The starting design is a 94-residue minibinder that lays two helices against its target, a PASTA domain-containing protein from Pseudonocardiaceae.

Starting design: SDKKAIEAIKAMIKMVKDDFEELEELSKGDGGDPDEIRDYLRFLERLLERLLKYLERLAAEDEDSEEIEKLIEEAENLLKAVRKVLKKLDKEDD

Target: MTDDSLTCPAPPPTVRVPELIGVPAAEAHDRALDAGLLAVPENAFHTGAGRAHIARQDPEPGTPASQGSIVRIWIGTDSGAPA

This is the structural model for those sequences.
């Protein structure tokens, strides 16, 4: 135990980026916030009223990140249109 | 790091503003589906609430940031506008 955690402020907490791919956009934002992250959409035209699913994220799920970091998300255009 | 988050929040507020303006125009009786418009406005309302919570944490940690306080004001004004249209749609739905 050679750490100086007894006399120094704790480092900022790290979290793991949650799995957002395949999740409806509204839930993806909630999951990111619960993990301490901010989800930022990269494609401006398709939030899909929260119905569209996340097609891609960066960083990938499970990646360590500092609390307060951003997660870039891409909302898919195939939002489950009825066939 | 703080600058990167601020730039991301600015972009999200702009997207919300653009989307809200389209929804407000659709709600004027263009034949848009009011259930879809309401669902989208509730999504925007929730997003703005999350942004405000995040911004207030940033403001508490950085007492001298005029940019953060300006963003809070913009988000609060948008949230008010979104809620006003939602209340209007609830009234017309019945």
């Amino acid at each position: 135990m050679t750490d100086d955690s007894l006399t120094c402020p704790a480092p900022p907490p790290t979290v793991r980026v949650p799995e957002l791919i395949g999740v409806p956009a509204a839930e993806a934002h909630d999951r990111a916030l619960d993990a301490g992250l901010l989800a930022v959409p990269e494609n401006a035209f398709h939030t899909g009223a929260g119905r569209a699913h996340i097609a891609r994220q960066d960083p990938e799920p499970g990646t360590p990140a500092s609390q307060g970091s951003i997660v870039r998300i891409w909302i898919g255009t195939d939002s489950g249109a009825p066939a | 790091s703080d600058k990167k988050a601020i730039e991301a929040i600015k972009a999200m507020i702009k997207m919300v503003k653009d989307d809200f303006e389209e929804l407000e125009e659709l709600s004027k009786g263009d034949g848009g589906d009011p259930d879809e418009i309401r669902d989208y406005l509730r999504f925007l309302e929730r997003l703005l609430e999350r942004l405000l919570k995040y911004l207030e944490r940033l403001a508490a940690e950085d007492e001298d940031s005029e940019e953060i306080e300006k963003l809070i004001e913009e988000a609060e004004n948008l949230l008010k506008a979104v809620r006003k249209v939602l209340k209007k749609l609830d009234k017309e739905d019945d």

On binder helix 1, Ala8, Ile9, Met12 and Met15 cover a nonpolar strand surface formed by target Leu38, Val40, Pro41 and Ile70. On helix 2, Phe43 and Leu47 meet the target helix around His29, while Arg46 and Arg50 form salt bridges with target Asp30. Target loops lie to either side: binder Asp39 pairs with target Arg51, Tyr40 hydrogen-bonds to target Thr47, and Tyr54 to the backbone of target Gly68.

All structures, and every verdict on whether binding rises, falls or holds, are computed rather than measured. Each round mutates the best design so far, called the reference, and mutations carry forward only if the variant ranks better. Residues belong to the binder unless marked as the target's.

## Round 1

What follows from mutating isoleucine 9 to phenylalanine, glutamate 22 to phenylalanine and arginine 46 to histidine?

Result: The variant ranks better and becomes the reference. Phe9 keeps the contact with target Leu38, and position 22, also on helix 1, has no lasting contact before or after. His46 trades the salt bridge to target Asp30 for a hydrogen bond. A broader side chain may cover target Leu38 better, but no mutation can be credited alone.

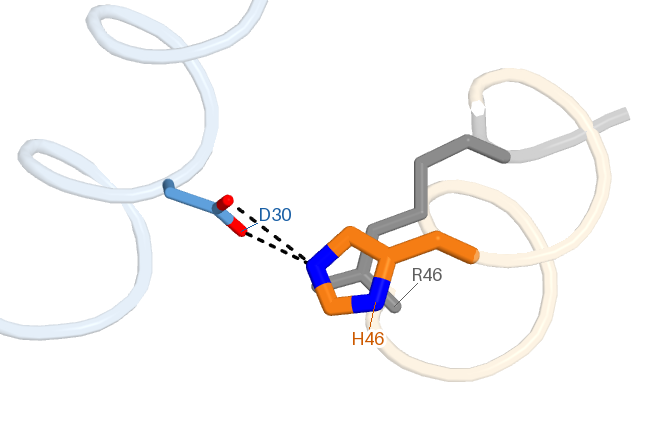
Arginine 46 to histidine beside target Asp30, with the old side chain gray, the new one orange and the target blue. These views use one predicted model apiece and draw its polar contacts as dashes; some don't hold up in repeat predictions, and the text doesn't count them.

## Round 2

How does the design respond to alanine 8 to valine, phenylalanine 43 to tryptophan and tyrosine 54 to leucine?

Result: Predicted affinity decreases. Val8 retains target Leu38 and Ile70, and Trp43 exchanges target Ala49 for Thr47. The likeliest cost is at position 54: the reference's tyrosine hydrogen-bonds to the backbone of target Gly36 and Gly68, whereas leucine has no hydroxyl and only grazes target Leu33.

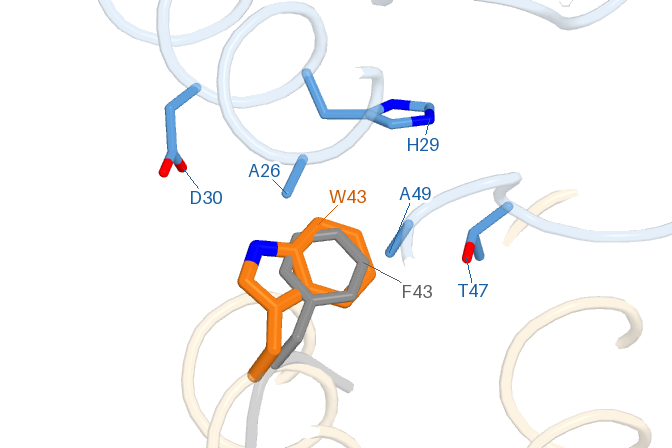
Phenylalanine 43 to tryptophan among target Ala26, His29, Thr47 and Ala49.

## Round 3

What comes of alanine 11 to valine with phenylalanine 43 to histidine?

Result: The ranking is about the same, so neither is kept. Val11, on helix 1, just brushes target Val40. His43 gives up target His29 and Ala49 but hydrogen-bonds to target Thr47. Met15 gains target Phe45 as Ala8 loses target Leu38, so gains and losses may cancel.

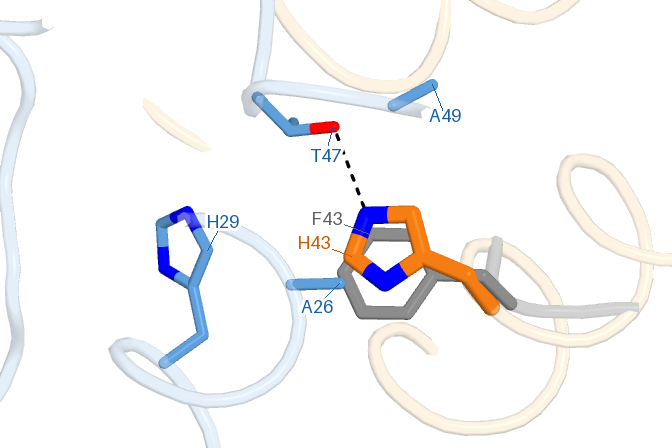
Phenylalanine 43 to histidine near target Ala26, His29 and Thr47.

## Round 4

What is the effect of valine 16 to isoleucine, tyrosine 54 to asparagine and arginine 57 to valine?

Result: The variant is inferior by the score. Position 16 still only skims target Thr47, and position 57 remains without a stable partner. Asn54 loses the bonds to target Gly36 and Gly68. Although polar, it is probably too short to reach them.

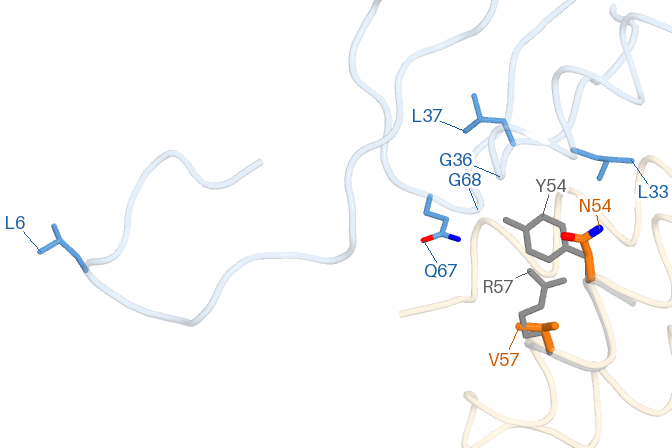
Tyrosine 54 to asparagine and arginine 57 to valine, with target Leu33, Gly36 and Gly68.

## Round 5

How do phenylalanine 43 to aspartate, histidine 46 to tryptophan and arginine 57 to glutamine fare?

Result: The design ranks worse. Asp43 keeps only target Ala26, Trp46 rests against target Asp30 without the former hydrogen bond, and Gln57 stays unengaged. The lost bond, or a negative charge in a largely nonpolar site, could be responsible.

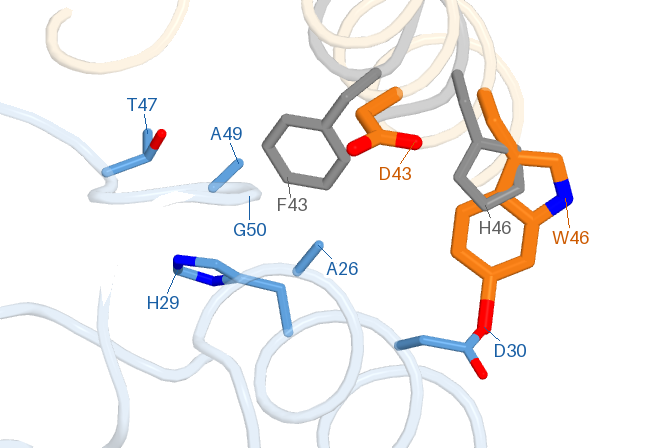
Phenylalanine 43 to aspartate and histidine 46 to tryptophan, with target Ala26, His29 and Asp30.

## Round 6

What happens with alanine 8 to glutamate and valine 16 to arginine?

Result: Predicted affinity decreases sharply, and the binder cannot be placed reliably. In the reference, Ala8 sits against target Leu38 and Ile70, with Val16 lightly touching target Thr47. Long, charged side chains plausibly fit poorly here, though there are no dependable new contacts to confirm it.

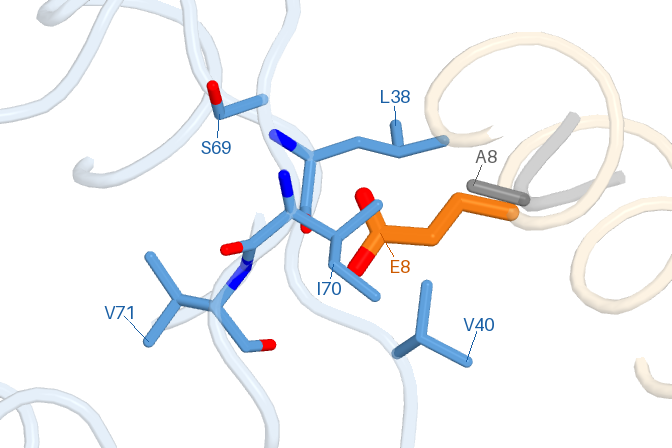
Alanine 8 to glutamate, laid onto the reference pose, near target Leu38, Val40 and Ile70.

## Round 7

What do arginine 50 to serine, tyrosine 54 to phenylalanine and arginine 57 to glutamate do together?

Result: The variant ranks far worse, and its position on the target is uncertain. Serine cannot replace the salt bridges from Arg50 to target Asp30 and Asp34, and phenylalanine lacks the hydroxyl for bonding to target Gly36 and Gly68. These losses probably matter more than that of Arg57, which has no regular partner.

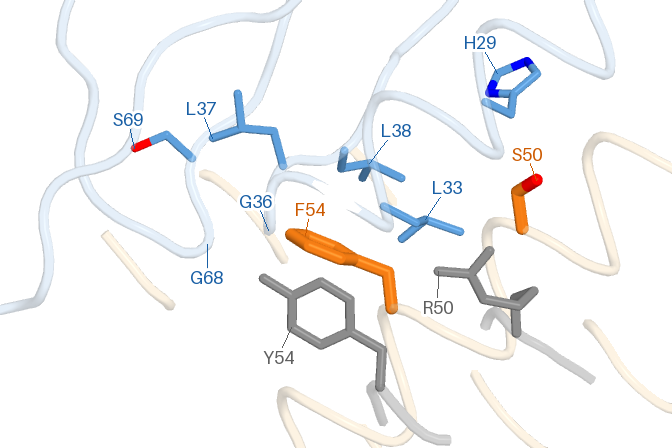
Tyrosine 54 to phenylalanine and arginine 50 to serine, with target Leu33, Gly36 and Gly68.

## Round 8

What follows from alanine 8 to threonine, leucine 47 to glutamate and leucine 51 to glutamine?

Result: The design is far inferior by the score, and no trustworthy arrangement emerges. In the reference, Ala8 meets target Leu38 and Ile70, and both helix 2 leucines brush target Leu33. Polar replacements may be costly to bury or may disturb the packing between the binder's helices.

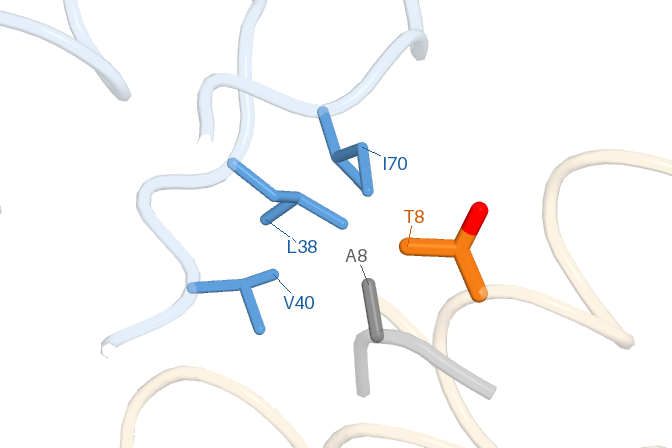
Alanine 8 to threonine beside target Leu38, Val40 and Ile70.

## Round 9

How does the design take phenylalanine 43 to alanine and arginine 57 to glutamine?

Result: Predicted affinity is essentially unchanged, and the reference stands. Ala43 keeps target Ala49 but loses target Ala26 and His29, while Gln57 finds no partner. Leu47 gains target Thr47, and Ala8 loses target Leu38. Despite its contacts, the ring at 43 appears dispensable.

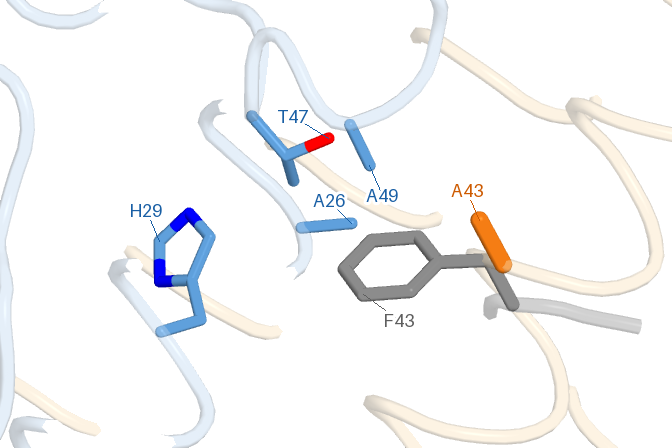
Phenylalanine 43 to alanine among target Ala26, His29, Thr47 and Ala49.

## Round 10

What comes of alanine 5 to methionine, methionine 12 to phenylalanine and glutamate 63 to tyrosine?

Result: The variant is predicted to bind more tightly and becomes the reference. On helix 1, Met5 lies against target Gly68, which alanine scarcely reaches, and position 12 switches from target His29 to Leu38, which Ala8 releases. Tyr63, in a loop, has no lasting contact. Fuller nonpolar coverage is a plausible cause, though the contributions are not separated.

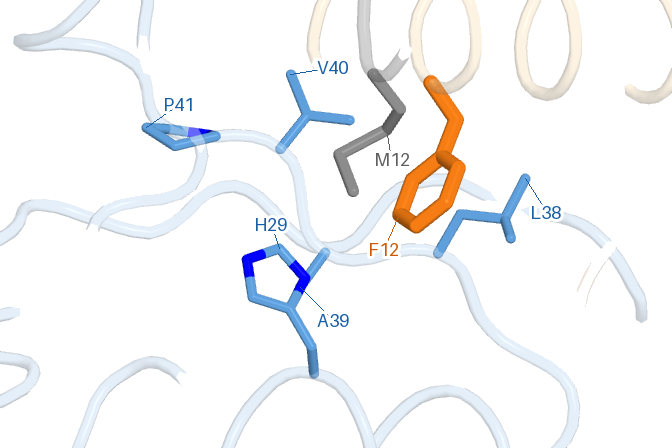
Methionine 12 to phenylalanine near target His29, Leu38 and Val40.

## Round 11

What is the effect of phenylalanine 12 to leucine, aspartate 19 to glutamine and leucine 47 to tyrosine?

Result: The design ranks far worse. Leu12 still meets target Leu38, but Gln19, on helix 1, gives up aspartate's hydrogen bonds to target Thr47 and rests on target Phe45. Tyr47 keeps target His29 and reaches target Phe45 and the Ala39 backbone. The binder shifts, and Ala8 loses target Ile70. The bulkier tyrosine may gain its contacts by displacing others.

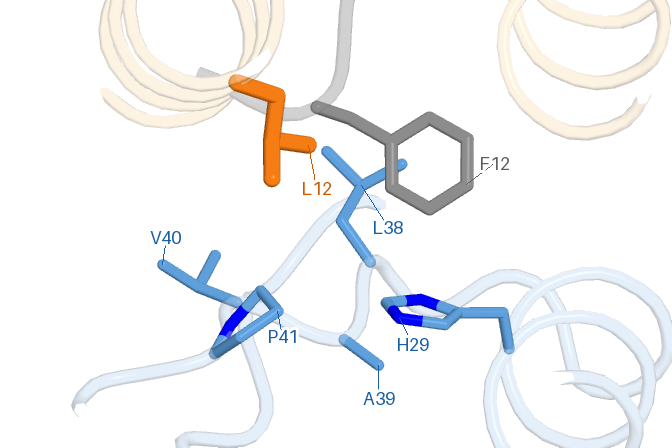
Phenylalanine 12 to leucine beside target Leu38, Ala39 and Val40.

## Round 12

How do methionine 15 to phenylalanine and tyrosine 40 to serine fare?

Result: The variant is superior by the score, and both carry forward. Phe15 keeps target His29 and Pro41 while releasing target Val40 and Thr47. Ser40 stays against target Ala49 and adds a hydrogen bond to its backbone. Asp19 moves from target Thr47 to Phe45 and His46. A small polar residue may suit this target loop, but either mutation could supply the gain.

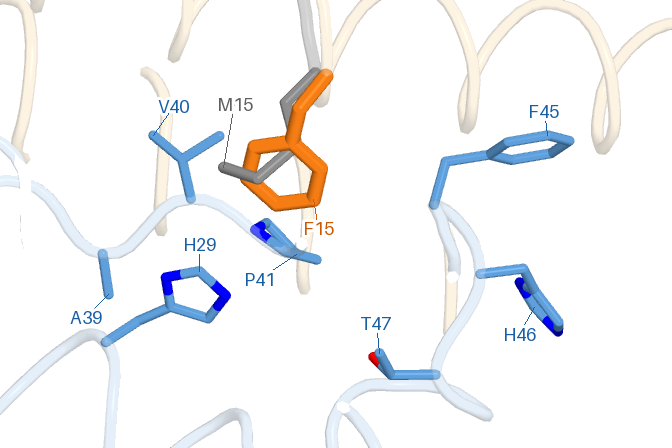
Methionine 15 to phenylalanine among target His29, Val40, Pro41 and Thr47.

## Round 13

What happens with alanine 8 to serine and tyrosine 54 to leucine?

Result: The design is predicted to bind much more weakly. Ser8 preserves the contact with target Ile70. Leu54 still touches target Gly36 but loses the backbone hydrogen bonds and target Gln67, which is the likelier cause. Elsewhere, Phe15 leaves target His29.

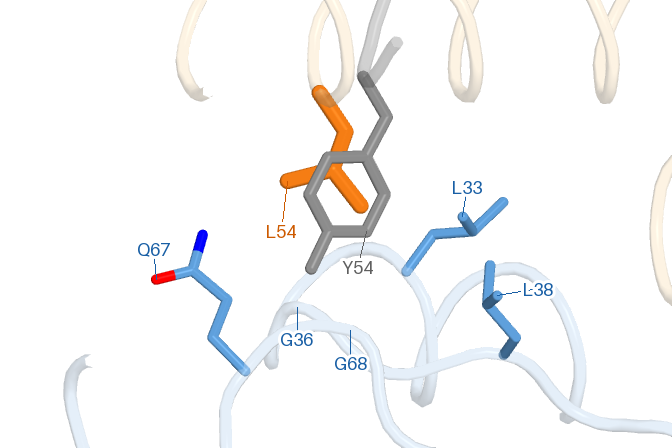
Tyrosine 54 to leucine beside target Gly36, Gln67 and Gly68.

## Round 14

And what of alanine 11 to threonine with tyrosine 54 to leucine?

Result: Predicted affinity decreases greatly. Thr11 loses only faint contacts with target Val40 and Ile70. Leu54 merely skims target Gly36 and Gln67, and Glu36 loses its salt bridge to target Arg51. A similar drop with a different companion mutation points toward the missing tyrosine.

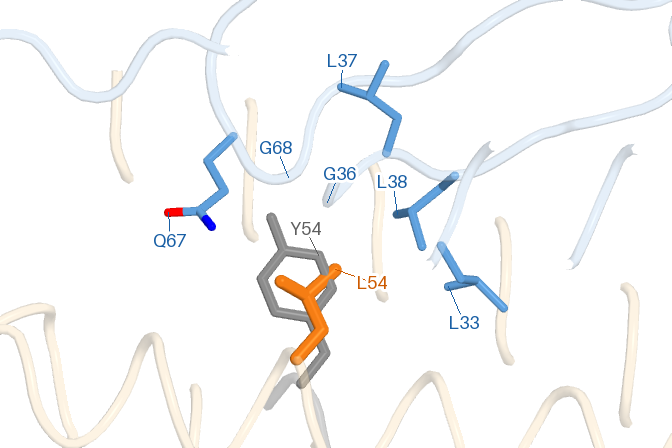
Tyrosine 54 to leucine near target Gly36, Leu37, Gln67 and Gly68.

## Round 15

What follows from aspartate 39 to arginine and leucine 58 to arginine?

Result: The variant ranks worse. Position 58, on helix 2, hardly reaches target Gln67 in either form. At 39, a salt bridge with target Arg51 gives way to neighbouring positive charges, so repulsion is the natural inference.

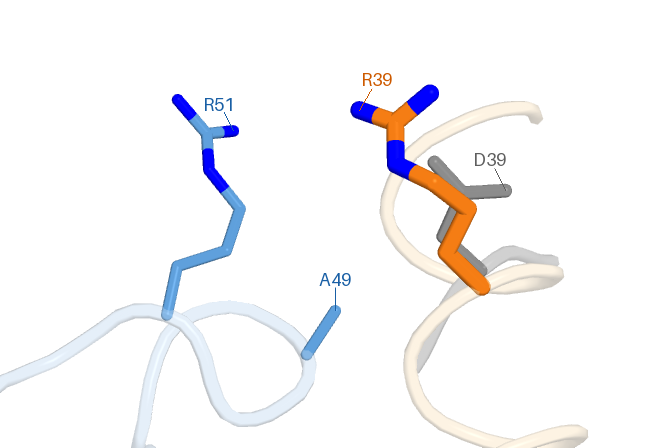
Aspartate 39 to arginine beside target Ala49 and Arg51.

## Round 16

How does the design respond to aspartate 19 to histidine, histidine 46 to asparagine and tyrosine 54 to leucine?

Result: It is far inferior by the score. His19 hydrogen-bonds to the backbone of target His46, and binder Asn46 preserves the bond to target Asp30. Leu54 again forfeits tyrosine's backbone bonds, probably a major cost. The salt bridges to target Arg51 also disappear, as does the contact of Met5 with target Gly68.

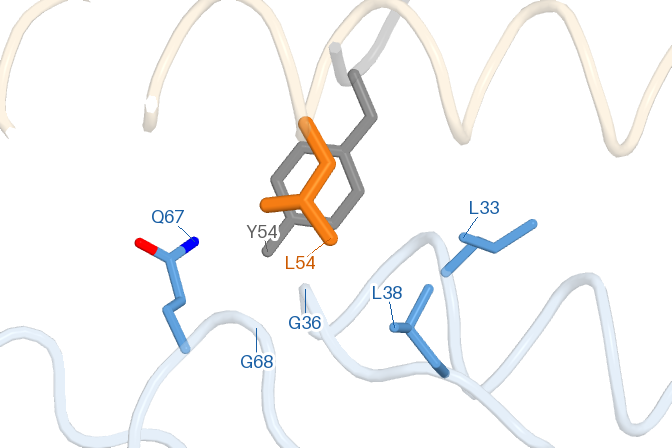
Tyrosine 54 to leucine with target Gly36, Leu38 and Gly68.

## Round 17

What do phenylalanine 9 to methionine, arginine 50 to asparagine and tyrosine 54 to phenylalanine do together?

Result: The variant is predicted to bind far more weakly. Met9 only grazes target Leu38. Asn50 hydrogen-bonds to target Asp30 in place of the salt bridges to target Asp30 and Asp34. The binder shifts, and Phe54 lies against target Leu37, Leu38 and Gly68 without hydrogen bonds. New packing apparently cannot offset the combined losses.

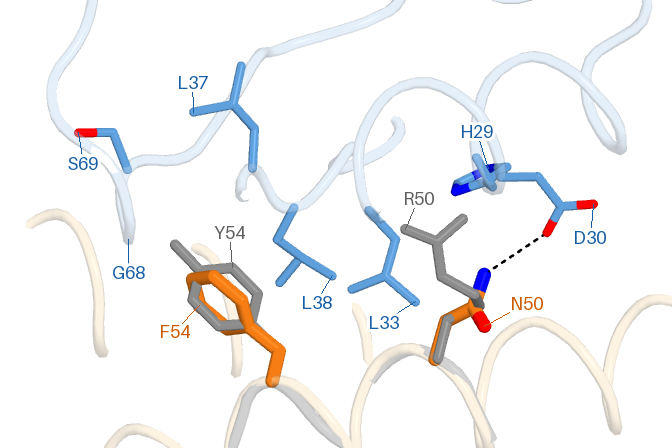
Tyrosine 54 to phenylalanine and arginine 50 to asparagine near target Asp30, Leu38 and Gly68, with the old binder laid onto the new pose.

## Round 18

What comes of phenylalanine 15 to aspartate, aspartate 19 to lysine and serine 40 to phenylalanine?

Result: The design ranks far worse. Asp15 loses target His29 and scarcely reaches target Pro41. Lys19 and Phe40 still touch the target loop but lose the hydrogen bonds to target His46 and Ala49, respectively. Lost packing and lost polar pairing may both contribute.

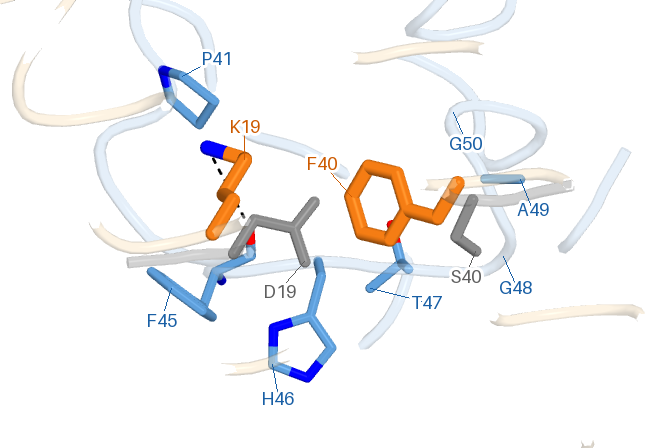
Serine 40 to phenylalanine and aspartate 19 to lysine, with target Phe45, His46 and Ala49.

## Round 19

What is the effect of leucine 52 to isoleucine with tyrosine 54 to leucine?

Result: Predicted affinity decreases steeply. Position 52, on helix 2, has no regular target contact in either form. Leu54 touches target Gly36 without tyrosine's hydrogen bonds, and Asp39 loses target Arg51. With so conservative a companion, removing Tyr54 is the most probable cause.

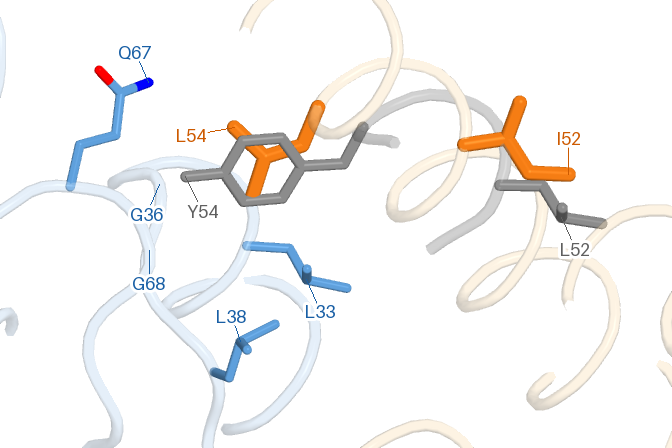
Tyrosine 54 to leucine and leucine 52 to isoleucine, with target Gly36, Gln67 and Gly68.

## What the target wants

The best design is that of round 12, which ranks far better than the start and has a confidently predicted interface.

Final design: SDKKMIEAFKAFIKFVKDDFEFLEELSKGDGGDPDEIRDSLRFLEHLLERLLKYLERLAAEDYDSEEIEKLIEEAENLLKAVRKVLKKLDKEDD

It carries Phe9, Phe22 and His46 from round 1, Met5, Phe12 and Tyr63 from round 10, and Phe15 and Ser40 from round 12.

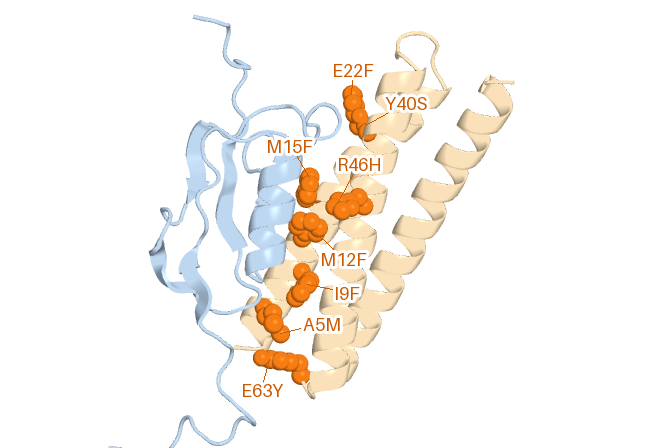
The final complex, with the target pale blue, the binder pale orange and side chains that differ from the start as orange spheres.

The predictions most consistently favor tyrosine at 54, long enough to offer a hydroxyl to the backbone of target Gly36 and Gly68. Every variant with leucine, asparagine or phenylalanine there ranks worse, though each carries other mutations. Along the rest of helix 2, they favor complementary charge: Arg50 against target Asp30 and Asp34, and Glu36 and Asp39 against target Arg51. Ser40 and His46 add hydrogen bonds, and Leu47 rests on target His29.

On helix 1, the favored pattern is a small Ala8 amid larger nonpolar side chains. Met5 reaches target Gly68, while Phe9, Phe12 and Phe15 cover the target strand from Leu38 to Pro41. Asp19 hydrogen-bonds to target His46, and Asp18 and Phe22 lie against target Phe45.

Position 43 appears tolerant of histidine or alanine. The predictions argue against removing Tyr54 or Arg50, placing positive charge beside target Arg51, and, on the evidence of combined mutations, putting charged side chains at positions 8, 15 or 47.